Target, the cytoplasmic chaperone TorD from Gammaproteobacteria (possibly a single domain): MTREEALNTAVKIVGGQTALANALSVKTGRGIRQQHIWNWLNRDGGLPAAYAPLVQSLCEEYGGSISCHDLCPEFYPMGASEPVSAN

Starting antibody Fv: VH: QVQLQQPGADLVRPGVSVKLSCKASGYNFFLYIINWVKQRPGQGLEWIGMIQPVVDLRRLSQKFKDKATLTVDKSSSTAYMQLSSPTSEDSAVYYCARMAIDTYAFDYWGQGTLVTVSA VL: DIVLTQSPASLTVSLGQRATISCRASKSITGSGSNSLEWYQQKPGQPPKLLIYRFSNLASGIPARFSGSGSRTDFTLTINPVEADDVATYYCQQNLQLPATFGGGTKLEIK

Modelled complex:
């Protein structure tokens, strides 16, 4: 799965590029637009790594599963991706 | 203006866990990953780990996975790092730093907390 | 883990001279995606301050006498001309993959 394919899977889970942009805008307080999602998919080579935790969380809210490793596999290597349990 | 406020010093007895704080202000705390960095006196910078405040997603370097615990208090915009079972090797300055969204650079740093583990 | 090797460990220059600090990465850091290499300045008793992000871009408020260059495994921070305010230790940092890693530092002194 490429970075672009993973982001496209997240787009499908959330219900479209505009839907993902709106959900990210709510979570971040930034004006994220459908064009930003399109650029990530078609020009930038995938989702910026700093957004990966937010997109993973959004997908979980919608009943889907896409991980930070799926979205940004080089930055978030597999095997160290599991959260440490809070005490 | 963006600020990460850390206490200047903490004197710690060996074996008594210490929880270091990093209070963020002047920006949207939930948007930015917080990193923790160790610096022993006269030495270089060593990455401990990071936490995303909204989703509580954590990543630790392998060296610190059994030493450090990262948490947040969303209501006070404060990140925490707990050091378990401190030894003299844990005596250092501990910084928190914000990761920029678009560049991944650590664009703002706290002033650091000097942790001294008494013998 | 990606190892960053800085050289020299320390250097002494006269005011107005050029200072050149090297950072070599154990793995190629390409400009693709979100990959980047950063430079930080740390003065005694202070936290690090961002100088250069994503290889060669000046951070806000940083004077143009600082510049970053290089590609793949070999990166350079240049200070030209060196001023008295530049007495500090300089670190490179990679943003290719976790864990984040820093170079060992280069201490700049004025003669």
């Amino acid at each position: 799965m490429t970075r672009e394919e993973a982001l496209n899977t997240a787009v499908k889970i959330v219900g479209g590029q505009t839907a993902l942009a709106n959900a990210l805008s709510v979570k971040t307080g930034r004006g994220i637009r459908q064009q930003h999602i399109w650029n990530w998919l078609n020009r930038d080579g995938g989702l910026p790594a700093a957004y990966a935790p937010l997109v993973q969380s959004l997908c979980e809210e919608y009943g889907g599963s896409i991980s930070c490793h799926d979205l940004c596999p080089e930055f978030y290597p597999m095997g160290a991706s599991e959260p440490v349990s809070a005490n | 203006q963006v600020q990460l406020q850390q206490p200047g010093a903490d004197l710690v007895r060996p074996g008594v866990s210490v929880k270091l704080s990093c209070k963020a202000s002047g920006y949207n705390f939930f948007l930015y990953i917080i990193n923790w960095v160790k610096q022993r006196p006269g030495q270089g910078l060593e990455w401990i780990g990071m936490i995303q405040p909204v989703v509580d997603l954590r990543r630790l370097s392998q060296k610190f996975k059994d030493k450090a615990t990262l948490t947040v208090d969303k209501s006070s915009s404060t990140a925490y790092m707990q050091l378990s079972s401190p030894t003299s090797e844990d005596s250092a300055v501990y910084y928190c730093a914000r990761m920029a969204i678009d560049t991944y650079a650590f664009d703002y740093w706290g002033q650091g907390t000097l942790v001294t583990v008494s013998a | 883990d990606i190892v960053l090797t800085q050289s020299p460990a320390s250097l002494t220059v006269s005011l107005g001279q050029r200072a050149t600090i090297s950072c070599r990465a154990s793995k190629s850091i390409t400009g693709s995606g979100s990959n980047s290499l950063e430079w930080y300045q740390q003065k005694p008793g202070q936290p690090p301050k961002l100088l250069i992000y994503r290889f060669s871009n000046l951070a806000s408020g940083i004077p143009a006498r600082f510049s970053g260059s290089g590609s793949r495994t070999d990166f350079t921070l240049t200070i030209n001309p060196v001023e008295a305010d530049d007495v500090a230790t300089y670190y490179c940092q990679q943003n290719l993959q976790l864990p984040a890693t820093f170079g060992g530092g280069t201490k700049l002194e004025i003669k």

The site combines a helical face of the target, including Thr28, Tyr51, Pro53 and Leu54, with a loop running from Glu74 to Val84. The heavy-chain CDRs cover the helices and part of the loop, while light-chain CDR-L3 lies along target Glu74 to Tyr76. Numbering is sequential along each chain, not by an antibody scheme. All structures and binding effects here are computed, not measured. Each variant is built on and compared with the baseline, the best design up to that point.

Heavy-chain p.Arg58Ile replaces a CDR-H2 arginine resting against target Val84. The predicted outcome is essentially no change in binding. Isoleucine only grazes target Ala80, Ser81, Glu82 and Val84, which suggests that this position contributes little.

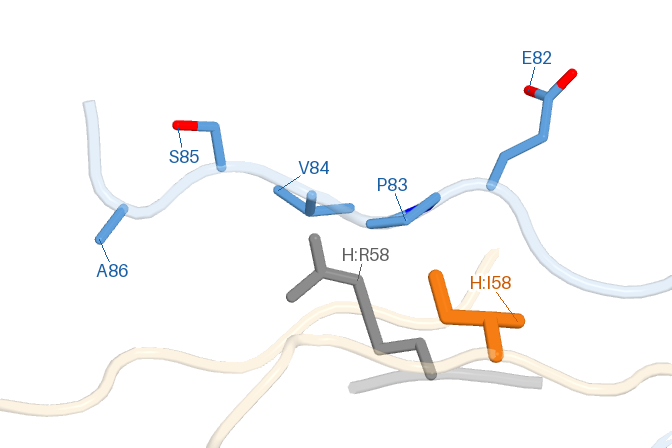
Heavy-chain p.Arg58Ile near target Glu82 to Ala86, with the old side chain gray, the new one orange and target residues blue. The close-ups each come from a single predicted structure, whose polar contacts are dashed; the description keeps to bonds found in a majority of the models.

Light-chain p.Lys27Val replaces a CDR-L1 lysine that brushes target Glu74. Predicted binding comes out weaker than for the baseline. The variant cannot be placed reliably on the target, so lost attraction to the glutamate is only a possible explanation.

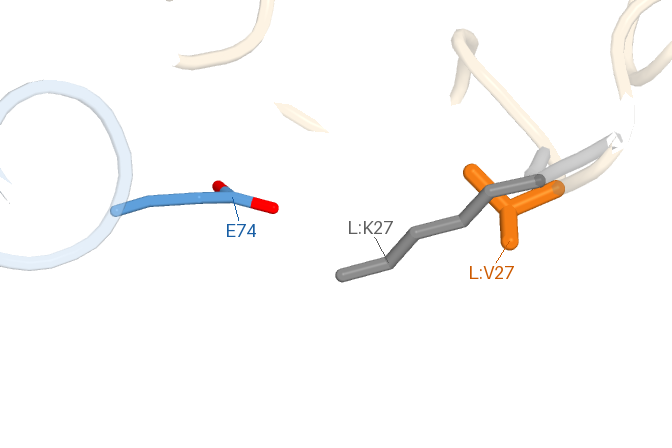
Light-chain p.Lys27Val near target Glu74, with the variant laid onto the baseline pose.

Heavy-chain p.Val54Leu lengthens a CDR-H2 side chain that touches target Leu54. It strengthens the modelled association and becomes the baseline. Leucine keeps that contact and reaches target Lys27, probably adding nonpolar burial between the two. Heavy-chain Met99 also gains contact with target Phe75.

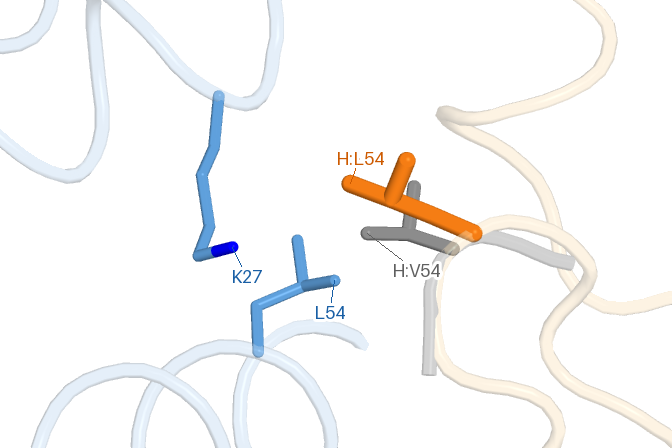
Heavy-chain p.Val54Leu with target Lys27 and Leu54.

Light-chain p.Asn95Ile alters a CDR-L3 residue in slight contact with target Phe75. Predicted binding deteriorates. Isoleucine finds no stable partner, the pose shifts, and heavy-chain contacts with target Thr28, Arg30 and Leu54 are lost. The asparagine may help shape its loop.

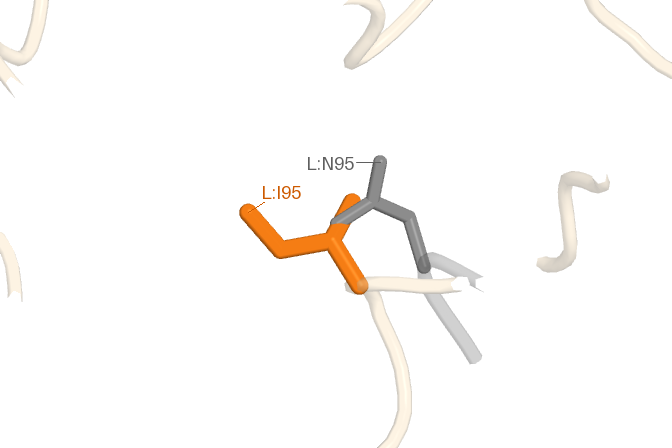
Light-chain p.Asn95Ile, with the old binder laid onto the new pose and no target residue near enough to draw.

Heavy-chain p.Met99Ile changes a CDR-H3 methionine lying against target Phe75. The variant is predicted to bind worse than the baseline. Isoleucine makes no lasting target contact, although heavy-chain Tyr104 now meets the ring. A shorter, branched side chain probably lacks methionine's flexible reach.

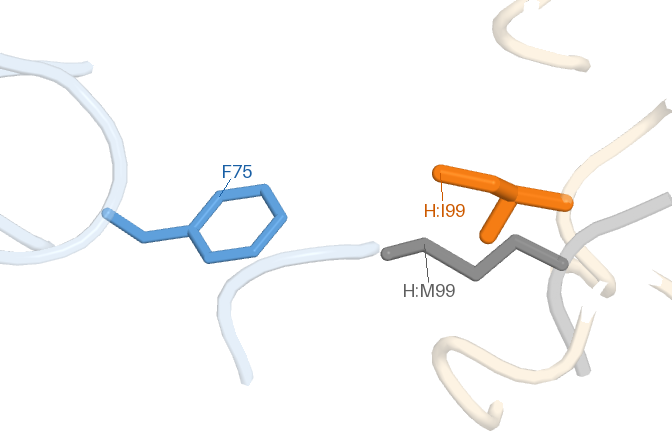
Heavy-chain p.Met99Ile with target Phe75.

Heavy-chain p.Arg59Met removes a CDR-H2 arginine that sits against target Glu82. The computed result is about the same binding. Methionine touches target Cys68, Tyr76, Ala80 and Ser81 instead, while heavy-chain Met99 loses target Phe75. Gains and losses may cancel.

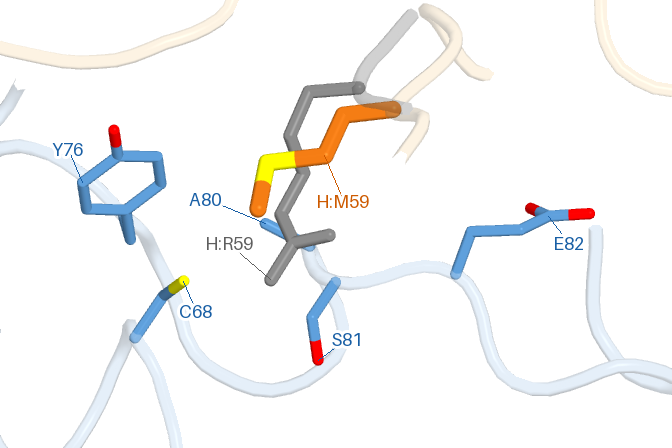
Heavy-chain p.Arg59Met with target Cys68, Tyr76, Ala80, Ser81 and Glu82.

Heavy-chain p.Leu54Tyr puts a ring where leucine meets target Lys27 and Leu54. Modelled binding comes out weaker. Tyrosine has the same partners, so the contacts do not explain the decline. The spot may fit a medium aliphatic side chain better than either small valine or bulky tyrosine.

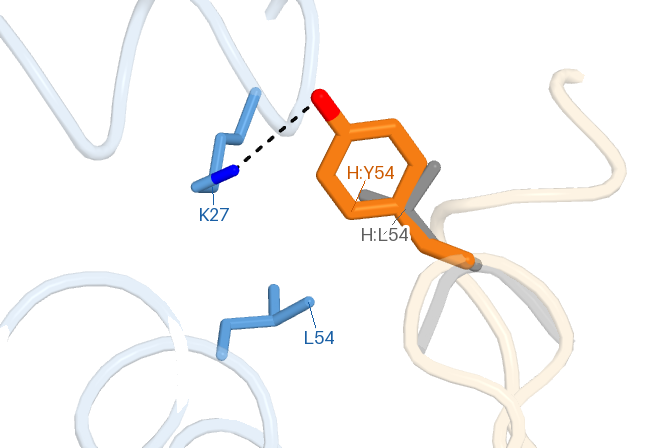
Heavy-chain p.Leu54Tyr with target Lys27 and Leu54.

Heavy-chain p.Asn28Glu replaces a CDR-H1 asparagine that hydrogen-bonds to the backbone of target Thr28. This weakens the predicted association. Glutamate holds no consistent contact, the pose moves, and contacts with target Lys27, Arg30 and Leu54 drop away. A likely cause is that the longer carboxylate cannot donate a hydrogen bond as the amide can.

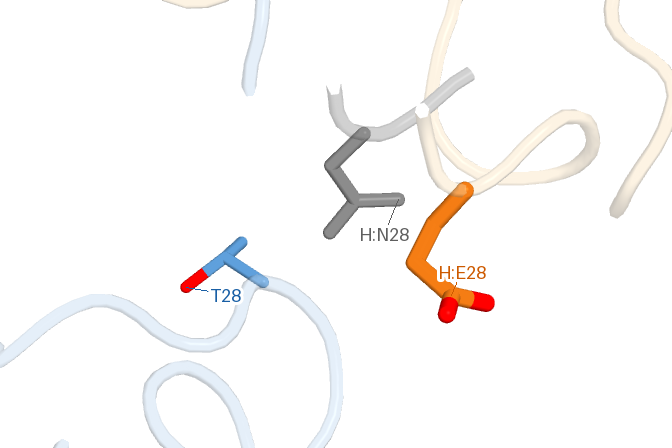
Heavy-chain p.Asn28Glu with target Thr28.

Heavy-chain p.Ile33Thr changes a CDR-H1 residue that lightly touches target Ala50 and Tyr76. Binding is predicted to deteriorate. Threonine loses these contacts, and although CDR-H2 gains others, the hydrogen bond to target Thr28 and contacts with target Arg30 and Leu54 go. Isoleucine's nonpolar bulk may support the neighbouring loops.

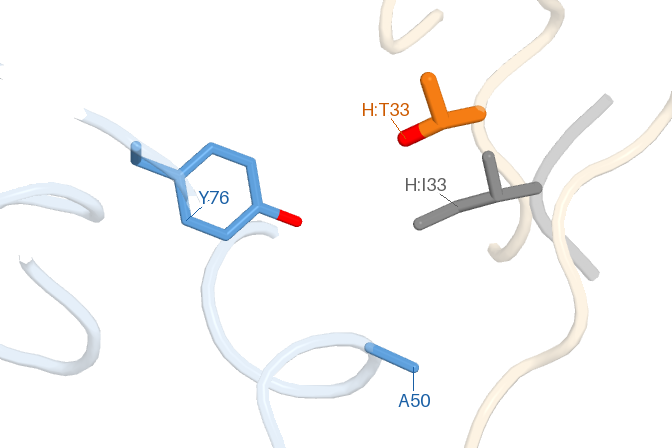
Heavy-chain p.Ile33Thr with target Ala50 and Tyr76.

Heavy-chain p.Leu57Phe enlarges a CDR-H2 residue set against target Pro53 and Cys68. The variant is predicted to bind better and takes over as the baseline. Phenylalanine keeps both partners and adds target Tyr76. Its ring seems to fill this hydrophobic patch well enough to outweigh lost contacts from heavy-chain Met50 to target Tyr76 and heavy-chain Met99 to target Phe75.

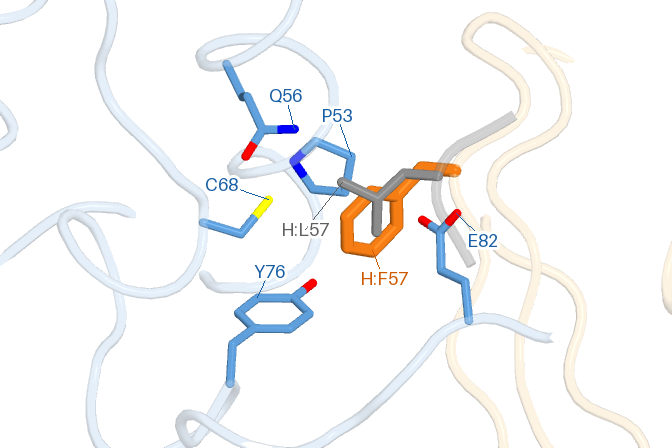
Heavy-chain p.Leu57Phe with target Pro53, Gln56, Cys68, Tyr76 and Glu82.

Heavy-chain p.Arg58His replaces the arginine that now lies against target Pro83. The predicted effect on binding is negligible. Histidine touches target Pro83 and Val84 and hydrogen-bonds to the latter's backbone. As with isoleucine here, the choice matters little, perhaps because the target's tail is mobile.

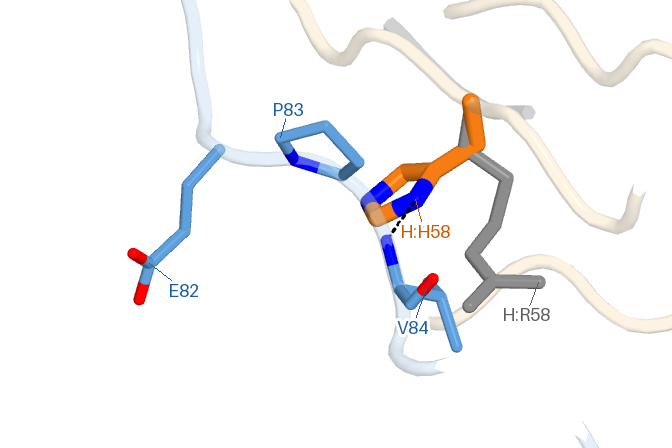
Heavy-chain p.Arg58His with target Glu82, Pro83 and Val84.

Heavy-chain p.Tyr104Phe removes the hydroxyl from a CDR-H3 residue touching target Ala49. Computed binding comes out weaker than for the baseline. The ring keeps target Ala49 and adds Ala50, so lost packing is not the evident cause. A polar tip may matter, since the tyrosine hydrogen-bonds to the target Ala49 backbone in the starting design.

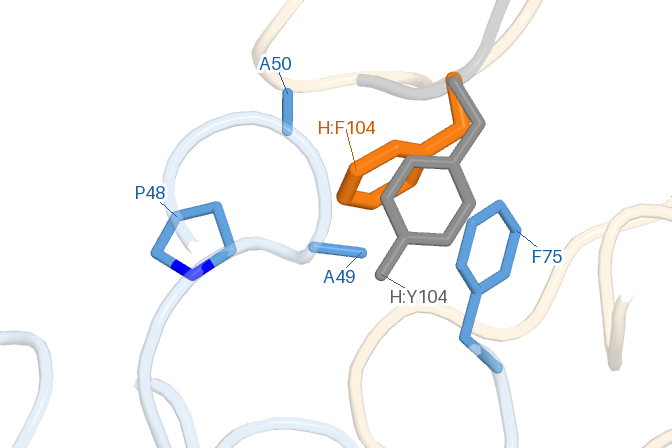
Heavy-chain p.Tyr104Phe with target Pro48, Ala49, Ala50 and Phe75.

Heavy-chain p.Ile101Ser shrinks a CDR-H3 residue that leans on target Tyr51. The modelled association is about unaltered. Serine only skims target Pro48, Ala50 and Tyr51, while heavy-chain Leu54 gains target Thr28. The isoleucine contact appears dispensable, or is compensated.

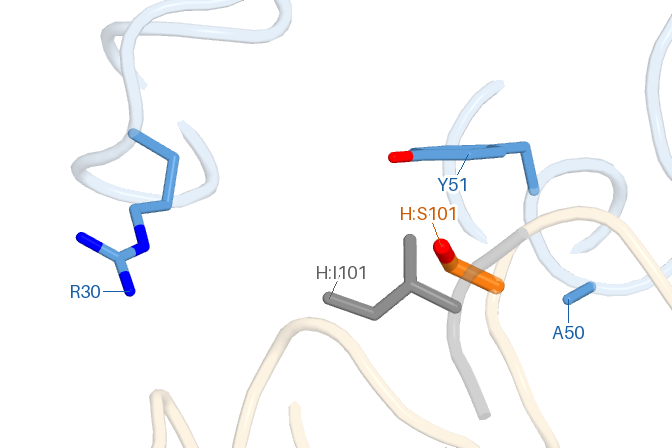
Heavy-chain p.Ile101Ser with target Arg30, Ala50 and Tyr51.

Light-chain p.Gly33Ala adds a methyl group in CDR-L1, where glycine is marginally in contact with target Arg3 and Asp44. Predicted binding remains comparable. Alanine just brushes target Asp44, probably too far out on the rim to matter.

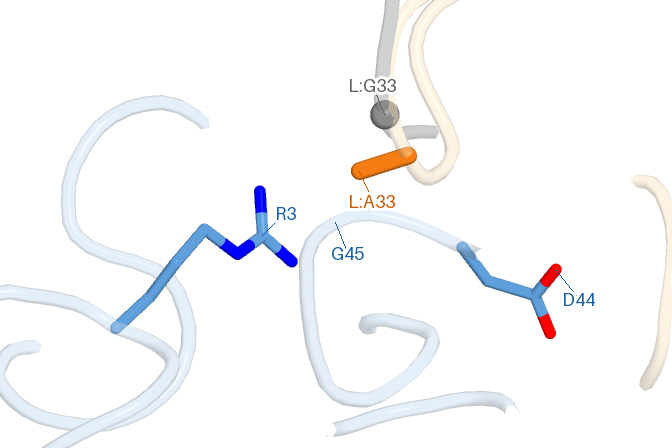
Light-chain p.Gly33Ala with target Arg3, Asp44 and Gly45.

Heavy-chain p.Tyr104Lys exchanges the ring beside target Ala49 for a flexible, charged side chain. The variant is expected to bind better and is the new baseline. Lysine lies against target Phe75, and further contacts form: heavy-chain Met50 with target Tyr76, heavy-chain Ile101 with target Ala50, and light-chain Asn95 with target Phe75. Lysine may let the surfaces settle closer while keeping the polar tip that phenylalanine lacks.

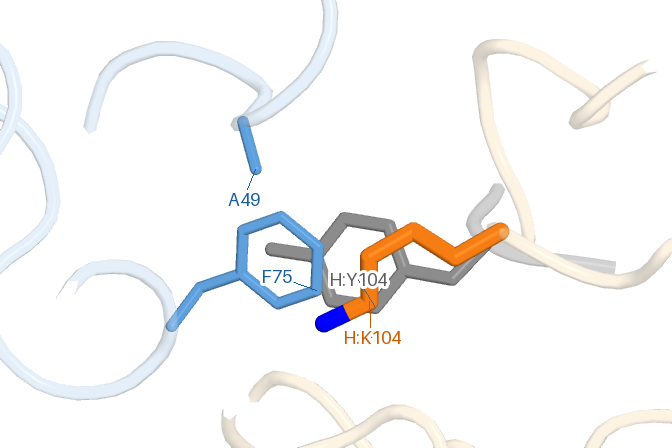
Heavy-chain p.Tyr104Lys with target Ala49 and Phe75.

Light-chain p.Gly31Lys adds a side chain at a CDR-L1 position with no regular target contact. The prediction is little or no change in binding. Lysine reaches target Glu74, but an exposed contact like this may barely repay the cost of ordering a long side chain.

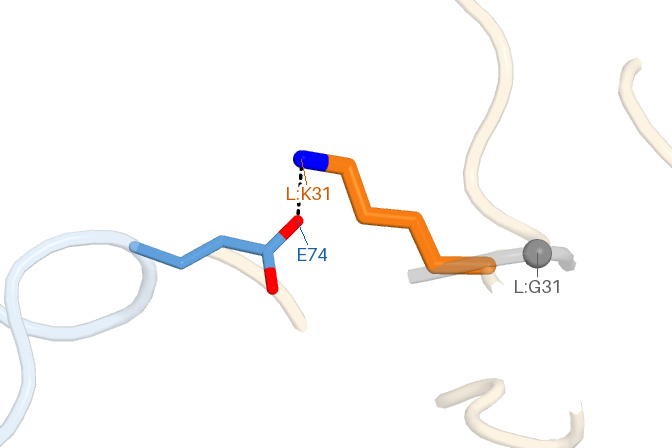
Light-chain p.Gly31Lys with target Glu74.

Light-chain p.Ser32Arg replaces a CDR-L1 serine that grazes target Glu74. Modelled binding comes out about equal to the baseline. The new residue forms a salt bridge with target Glu4 and backbone-mediated hydrogen bonds with target Arg3 and Glu74. Light-chain Leu96 loses its contact with target Glu74, which may offset these gains.

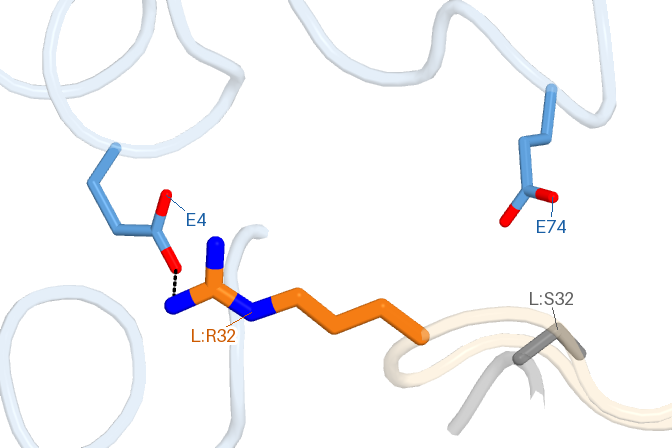
Light-chain p.Ser32Arg with target Glu4 and Glu74.

The best design overall carries heavy-chain p.Val54Leu + p.Leu57Phe + p.Tyr104Lys and the original light chain. It is predicted to bind far better than the starting antibody, with a confidently modelled interface.

Final sequences: VH: QVQLQQPGADLVRPGVSVKLSCKASGYNFFLYIINWVKQRPGQGLEWIGMIQPLVDFRRLSQKFKDKATLTVDKSSSTAYMQLSSPTSEDSAVYYCARMAIDTKAFDYWGQGTLVTVSA VL: DIVLTQSPASLTVSLGQRATISCRASKSITGSGSNSLEWYQQKPGQPPKLLIYRFSNLASGIPARFSGSGSRTDFTLTINPVEADDVATYYCQQNLQLPATFGGGTKLEIK

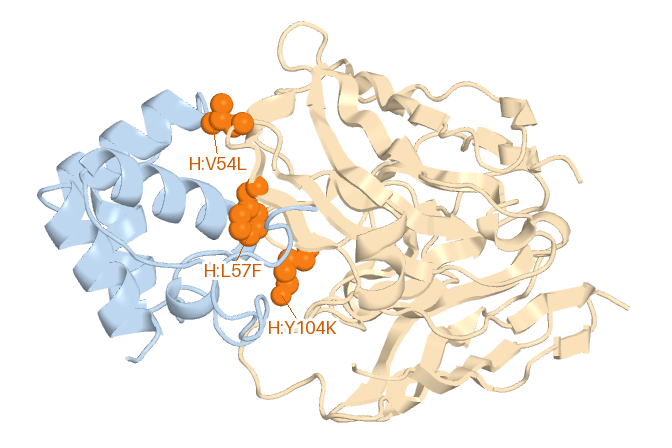
The final complex, with the target pale blue, the binder pale orange and side chains that differ from the start as orange spheres.

Against this target, the predictions favor well-fitted packing on the helical face and around Phe75 and Tyr76. Heavy-chain position 54 does best with leucine against target Lys27 and Leu54, and heavy-chain position 57 with phenylalanine against target Pro53, Cys68 and Tyr76. At heavy-chain position 104, lysine lying on target Phe75 is preferred to either aromatic residue tried.

They also favor keeping heavy-chain Asn28 for its hydrogen bond to target Thr28, along with heavy-chain Ile33 and Met99 and light-chain Lys27 and Asn95, even where direct contact is slight. Light-chain Leu98 pairs backbone to backbone with target Phae75 in both the starting and final models, though no substitution tests it.

The changes to avoid are tyrosine at heavy-chain 54, phenylalanine at heavy-chain 104, an acid at heavy-chain 28, and the β-branched replacements tried at heavy-chain 33 and 99 and light-chain 27 and 95. Heavy-chain 58, 59 and 101 and light-chain 31 to 33 tolerate the substitutions tried, but extra contacts at these positions, even a salt bridge, bring no clear predicted gain.